Engineer: The target is a disease resistance N-terminal domain-containing protein from Solanoideae: MAEAFLQILLDKLTSVIREELGLLFGFENEFKRLSDMFSAIQEVLEDAQEKQLKDKTIKNWLKKLNVAAYDIDDILDECKTEATRFEQSRLGLYHPGIITFRHKIGKRMKEMTEKLDAIDEERRKFPLDERIVERQTARRETGAHLK

The starting design is a 75-residue minibinder: MSAFTLEVVIDIFLILAKAILDFMEGIYENMKRSGASEEELERFRRRYRRVVRRFREERRRLERRLRRREEEEES

Predicted starting complex, target first:
Amino acid sequence: MAEAFLQILLDKLTSVIREELGLLFGFENEFKRLSDMFSAIQEVLEDAQEKQLKDKTIKNWLKKLNVAAYDIDDILDECKTEATRFEQSRLGLYHPGIITFRHKIGKRMKEMTEKLDAIDEERRKFPLDERIVERQTARRETGAHLK
Amino acid sequence: MSAFTLEVVIDIFLILAKAILDFMEGIYENMKRSGASEEELERFRRRYRRVVRRFREERRRLERRLRRREEEEES
């Protein structure tokens, strides 16, 4: 169920924070507030989900959100692995490794964000669009590269 | 080292929350199309707006605290 999955993912993120940071950083209260926010989201989804579970479009969106959650799990595992490697480095010879690692994670997070934005574009496929497409096609894609 | 990991975790958390909020907008539009009553739509909208405000507040707080930590590590 989608609600249970969100809770499991939130618990996993909280566990990672506690393992790496402990109580020294004082972020536990902030993550508790975020957990409460996700619980509130879950309650709203439960109300809608009883009426919407049979909707094919809603099921597809939930499935894509689940896929993104697995990408998050992979990213967190990579962060744990690299944190261990850098802790054991005594000579500082992994300077290029740190730069490469940050670039890899940044790229993965960008790709994940693009996948999630694509879900929103699929939602907009509804057919009031035939006449609007001609007018608004140039608005979104004409942009400078962001630095 | 652990500062970068914390930053990644917080960013992931905020990205996921934003994606779920966008998904909730899709649910709202589908409720409208399905003929949900005005009372159901107002109730969902009110609860949704409250969650969005909490998200924006927590994002702002987290970003501020991360910035302060980066300044402390530089000195």

How does it sit?

Analyst: Its first helix lies along a largely hydrophobic target surface, while its second runs beside target residues from F25 to D47. All structures and binding outcomes here are computed, not measured.

Engineer: With that as the baseline, what about E to D at position 58 and R to I at position 61? Binder E58 touches target R33 and L34, and binder R61 sits near the like-charged R33.

Analyst: The mutant is predicted to bind worse. It has no reliable placement, so contacts cannot show which change is responsible.

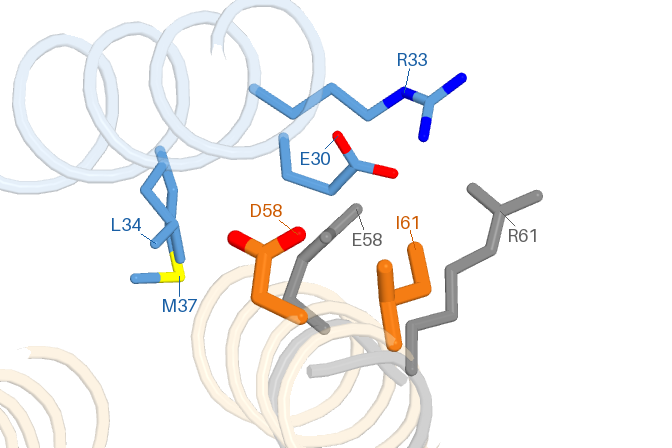
E to D at position 58 and R to I at position 61 are overlaid on the baseline pose, with old side chains gray, new ones orange and target residues, including R33 and L34, blue. Only one of the repeated predictions is pictured each time, with dashes for its possible hydrogen bonds; the discussion ignores those that don't recur across predictions.

Engineer: And A to K at position 19 with R to E at position 65? The alanine touches target L116; the arginine contacts target G26 and F27 and pairs with E30.

Analyst: Computed binding goes down, and the pose is uncertain. Lysine may crowd a hydrophobic spot, or glutamate may repel target E30.

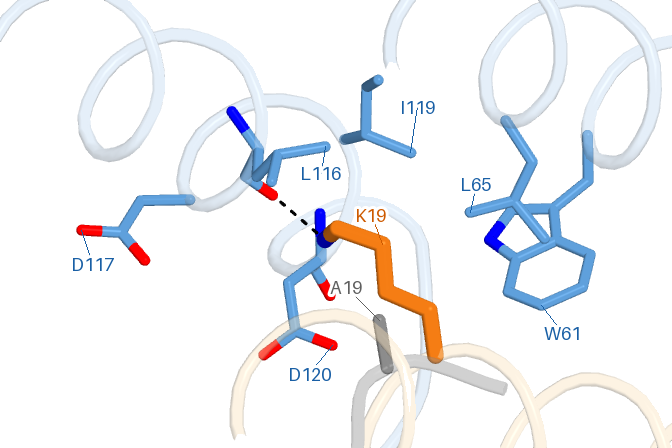
A to K at position 19 is shown near target L116 and D120.

Engineer: What about V to M at position 51, against target A40 and I41, plus R to W at position 61, near target R33?

Analyst: The pair is computed to be unfavorable. No dependable pose emerges, so excess bulk is only a guess.

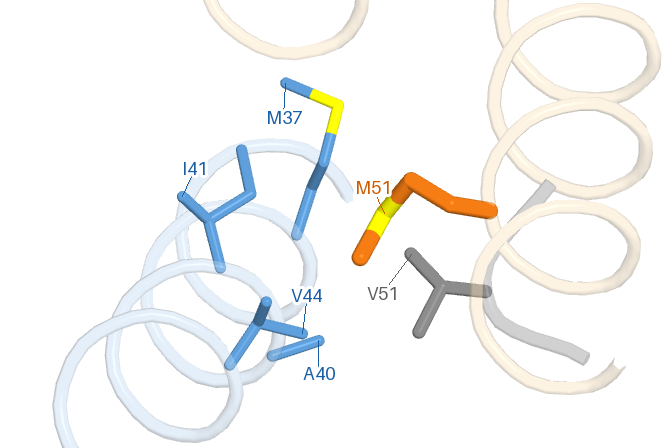
V to M at position 51 appears beside target A40 and I41.

Engineer: Take L to I at position 62, where leucine touches target F27, E30 and L34.

Analyst: That is predicted to be harmless, and the baseline stays. Isoleucine keeps target E30 and L34 but loses F27, suggesting that particular contact is dispensable.

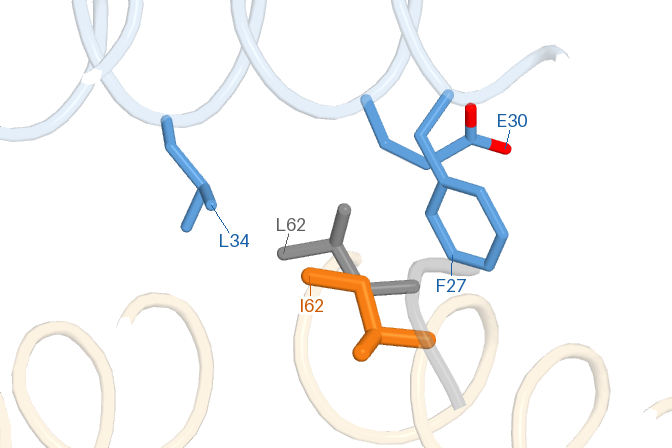
L to I at position 62 is drawn with target F27, E30 and L34.

Engineer: And F to L at position 4? The ring rests against target F101, R102 and I105.

Analyst: It is predicted to diminish binding. The placement is unreliable, but leucine may cover this patch less well than a broad ring.

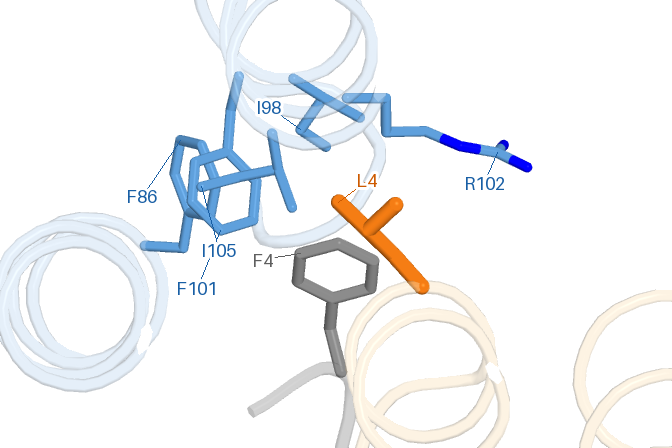
F to L at position 4 appears with target F101, R102 and I105.

Engineer: How about E to D at position 40, which has no steady partner, and R to Q at position 61, near target R33?

Analyst: Computed binding is about level, so neither is kept. Aspartate hydrogen-bonds to target Q49 and glutamine to target R33. Those bonds bring no evident net gain, perhaps because water competes for them.

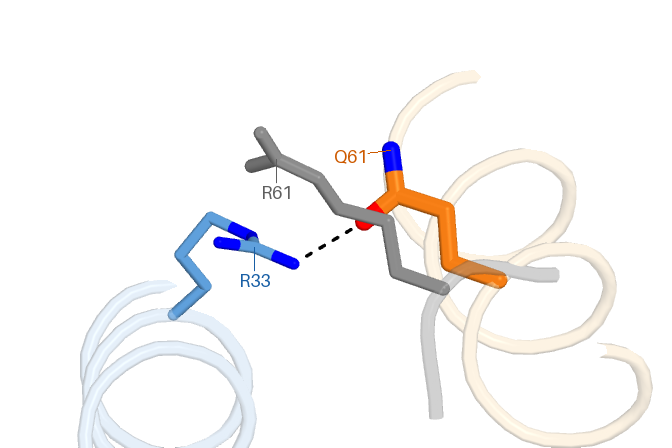
R to Q at position 61 is shown beside target R33.

Engineer: What does N to Y at position 30 do? The asparagine hydrogen-bonds to target Q52.

Analyst: This mutant is predicted to bind worse, with no clear pose. The site may suit a small polar side chain better than a large ring.

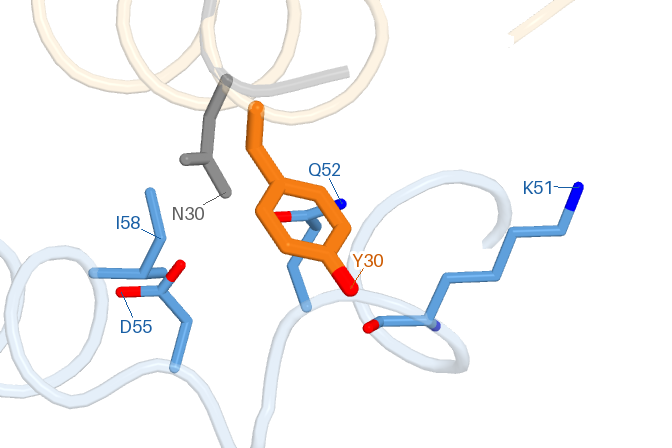
N to Y at position 30 is overlaid on the baseline pose near target Q52 and D55.

Engineer: Consider M to R at position 1 and E to I at position 29. Methionine touches target A83, F86 and E87; glutamate pairs with target R123.

Analyst: Together they are predicted to be harmful. Lost packing or a lost salt bridge could explain it, though the pose is too doubtful to tell.

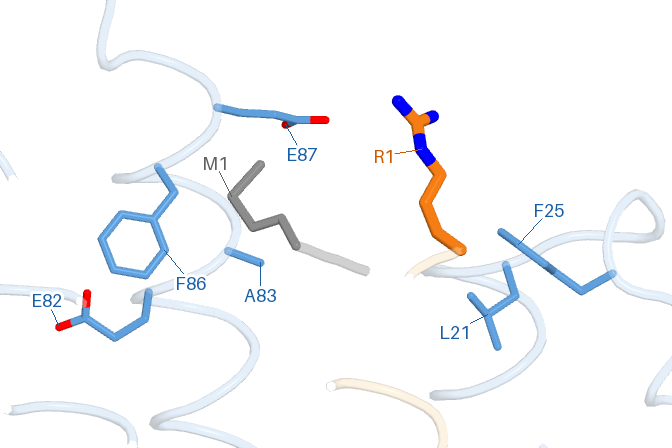
M to R at position 1 is overlaid on the baseline pose near target A83, F86 and E87.

Engineer: And M to N at position 31, which grazes target Q52, with R to E at position 65, the partner of target E30?

Analyst: Computed binding drops, without a trustworthy pose. Both mutants with glutamate at 65 fare worse, consistent with charge repulsion, but neither isolates it.

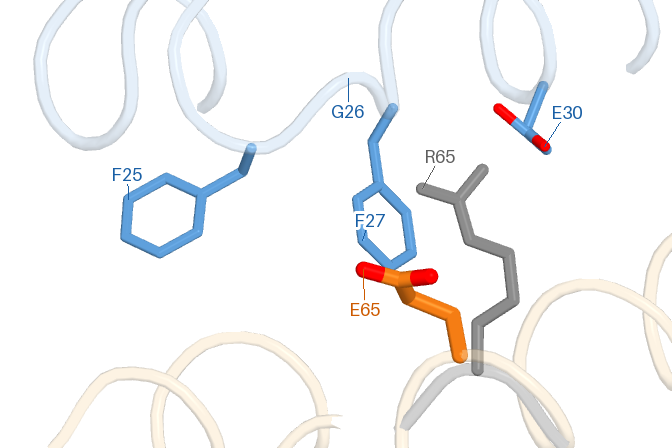
R to E at position 65 is overlaid on the baseline pose near target F27 and E30.

Engineer: What about I to L at position 12 and E to R at position 40? Isoleucine sits among target I72, I75, L76 and M109; glutamate has no steady contact.

Analyst: The pair is computed to be favorable and becomes the baseline. The pose shifts, and leucine keeps the same neighbors. Arginine touches target Q49 and hydrogen-bonds to the backbone of target D47. Its reach may help, as may leucine's shape.

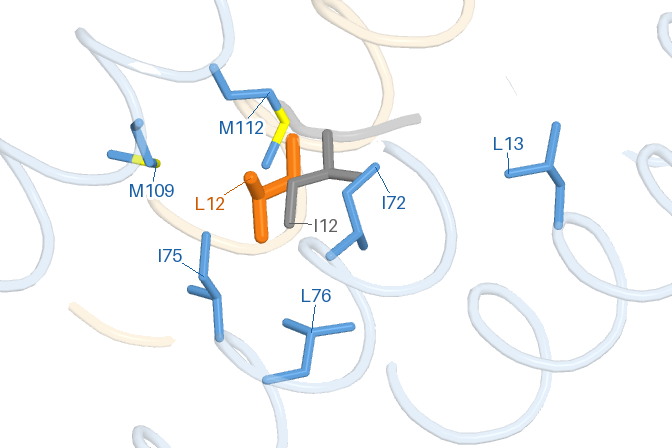
I to L at position 12 is drawn among target I72, I75, L76 and M109.

Engineer: And I to K at position 15, where isoleucine touches target M112?

Analyst: That is predicted to boost binding greatly, and it joins the baseline. In a shifted pose, lysine lies against target T113 and L116 and forms a salt bridge with D117. Its carbon chain probably supplies packing while its charged tip reaches the acid.

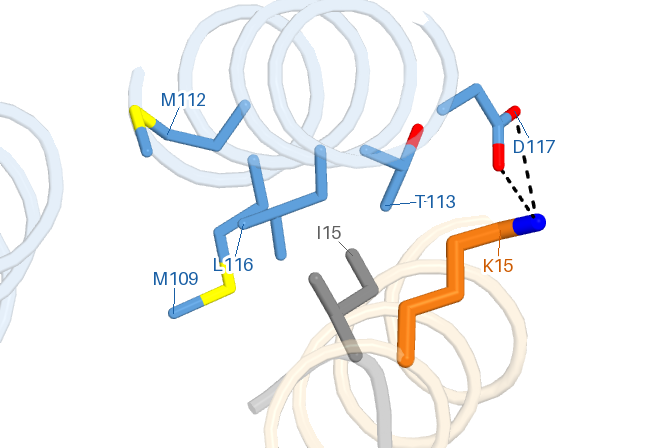
I to K at position 15 appears with target M112, T113, L116 and D117.

Engineer: Take L to M at position 12 with M to L at position 31. Binder L12 now touches target M109, M112 and T113, while binder M31 grazes target A48.

Analyst: Computed binding goes down sharply. The new methionine meets target I72, I75, M109 and M112, and the new leucine meets target Q52. These contacts don't explain the loss.

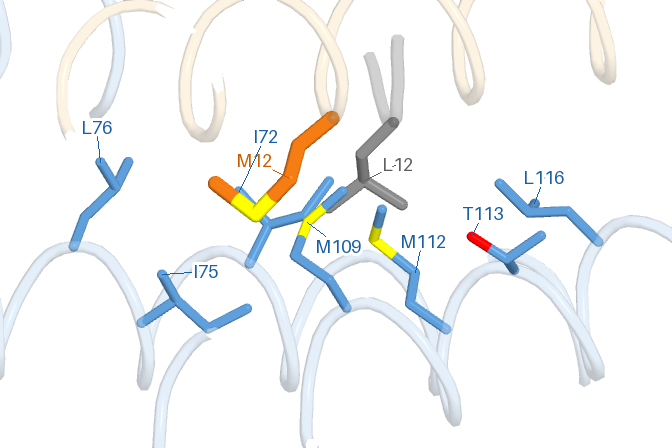
L to M at position 12 is shown among target I72, I75, M109 and M112.

Engineer: How about R to K at position 43, which brushes target D47, and L to F at position 66, against target F27?

Analyst: The mutant is predicted to bind far worse. Lysine still brushes D47, while phenylalanine makes only glancing contact with F27. The ring may fit poorly, but its effect isn't isolated.

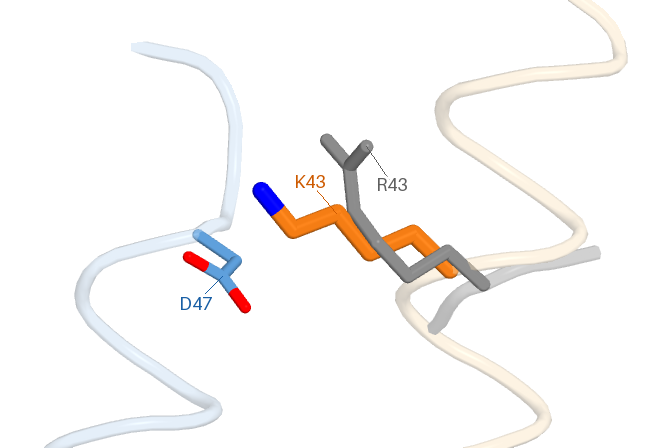
R to K at position 43 appears near target D47, with the baseline overlaid on the new pose.

Engineer: And I to V at position 20 with E to L at position 58? Isoleucine lightly touches target L10, F38, I41 and L45; glutamate contacts target M37 and pairs with R33.

Analyst: They are computed to be strongly unfavorable. The pose shifts, with valine against target I41 and leucine against target E30 and L34. The lost salt bridge or an underfilled pocket could be responsible.

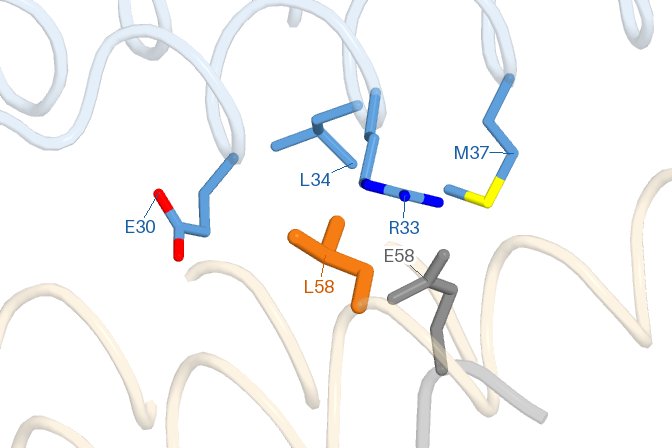
E to L at position 58 is drawn with target E30, R33, L34 and M37.

Engineer: What of F to Y at position 23 and R to H at position 47? Phenylalanine nestles among target L6, I58, W61 and L62; arginine touches target V44 and pairs with D47.

Analyst: Computed binding falls steeply, leaving no credible pose. Burying a hydroxyl may be costly, and mostly neutral histidine is unlikely to preserve the salt bridge.

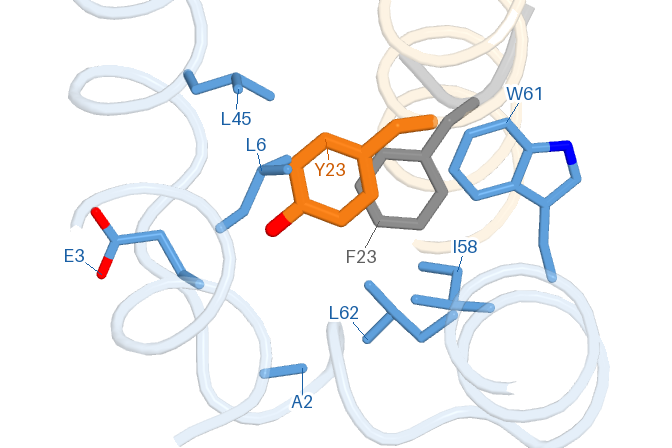
F to Y at position 23 is overlaid on the baseline pose among target L6, I58, W61 and L62.

Engineer: And K to R at position 18 with N to Y at position 30? Lysine pairs with target D120; asparagine now touches target Q52 and I58 and hydrogen-bonds to D55.

Analyst: They are predicted to be very harmful. The pose shifts, arginine has no steady partner, and tyrosine touches target D55 and I58 without the hydrogen bond. Tyrosine's earlier result alone suggests it contributes.

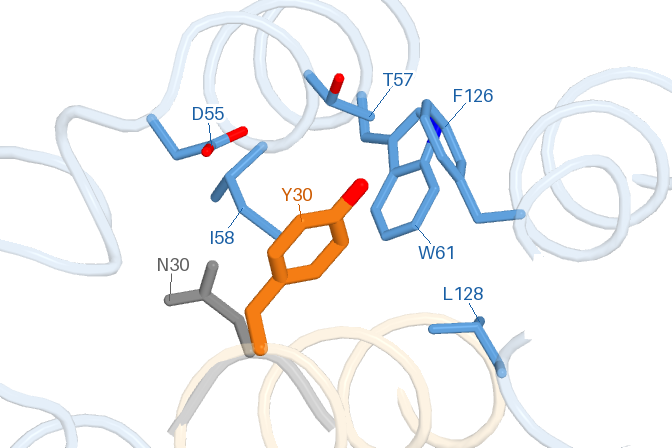
N to Y at position 30 appears near target D55 and I58, with the baseline overlaid on the new pose.

Engineer: Consider I to L at position 20 and R to E at position 49. Isoleucine grazes target L10, F38, I41 and L45; arginine brushes target V133 and Q136.

Analyst: Computed binding goes up, making this the baseline. Leucine settles against target L10, F38, I41 and L65, while glutamate has no steady contact. Better pocket filling is plausible, though neither change is isolated.

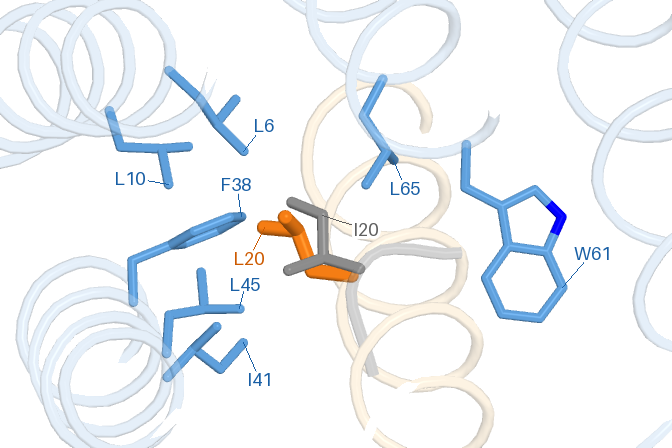
I to L at position 20 is shown among target L10, F38, I41 and L65.

Engineer: What about L to I at position 6 and S to T at position 34? Leucine touches target F25, F27 and F31; serine skims target K51 and Q52.

Analyst: They are predicted to diminish binding, so the baseline stands. Isoleucine loses target F25, and threonine only brushes Q52. Branching near the backbone may suit either helical position less well.

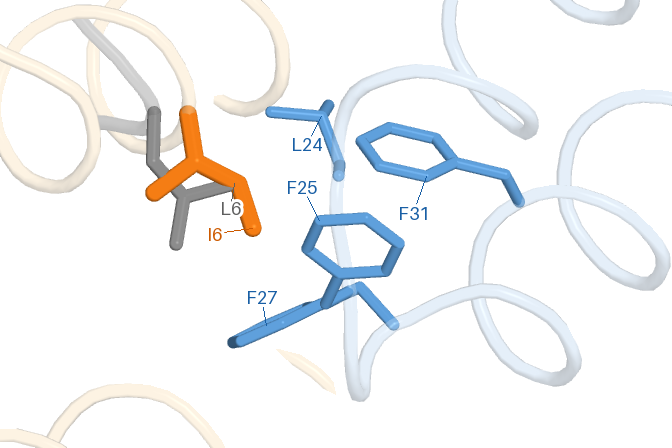
L to I at position 6 appears with target F25, F27 and F31.

Engineer: Which design is best overall?

Analyst: It carries I to L at positions 12 and 20, I to K at position 15, E to R at position 40 and R to E at position 49. It is predicted to bind far better than the start, with a confidently modelled interface: MSAFTLEVVIDLFLKLAKALLDFMEGIYENMKRSGASEERLERFRRRYERVVRRFREERRRLERRLRRREEEEES

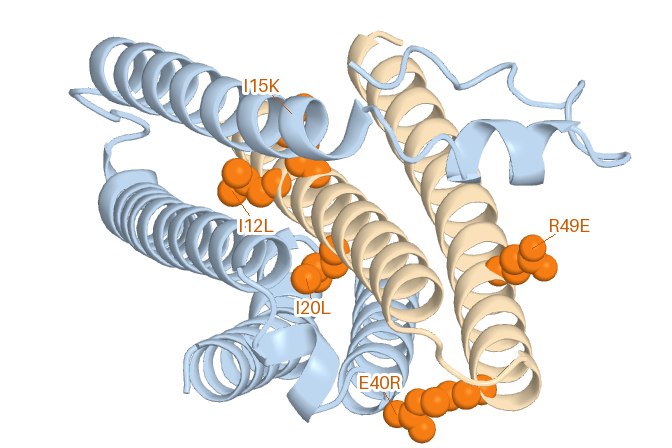
The final complex shows the target in pale blue and the binder in pale orange, with changed side chains as orange spheres.

Engineer: What does this target want from a binder?

Analyst: The predictions favor a hydrophobic first-helix face, with phenylalanine at binder positions 4 and 23 and leucine at 6, 12 and 20. Binder F13 also sits in that face but is untested. Lysine at 15 is the clearest single gain, although in the final model it touches target M112 and T113 without the D117 salt bridge.

Around that core, they favor a small polar N30 on the binder and complementary partners: binder R40 and R47 with target D47, binder E58 with target R33, and binder R65 with target E30. They argue against leucine at 4 and tyrosine at 30 and, less certainly because the changes come in pairs, against methionine at 12, valine at 20, tyrosine at 23 and breaking those salt bridges.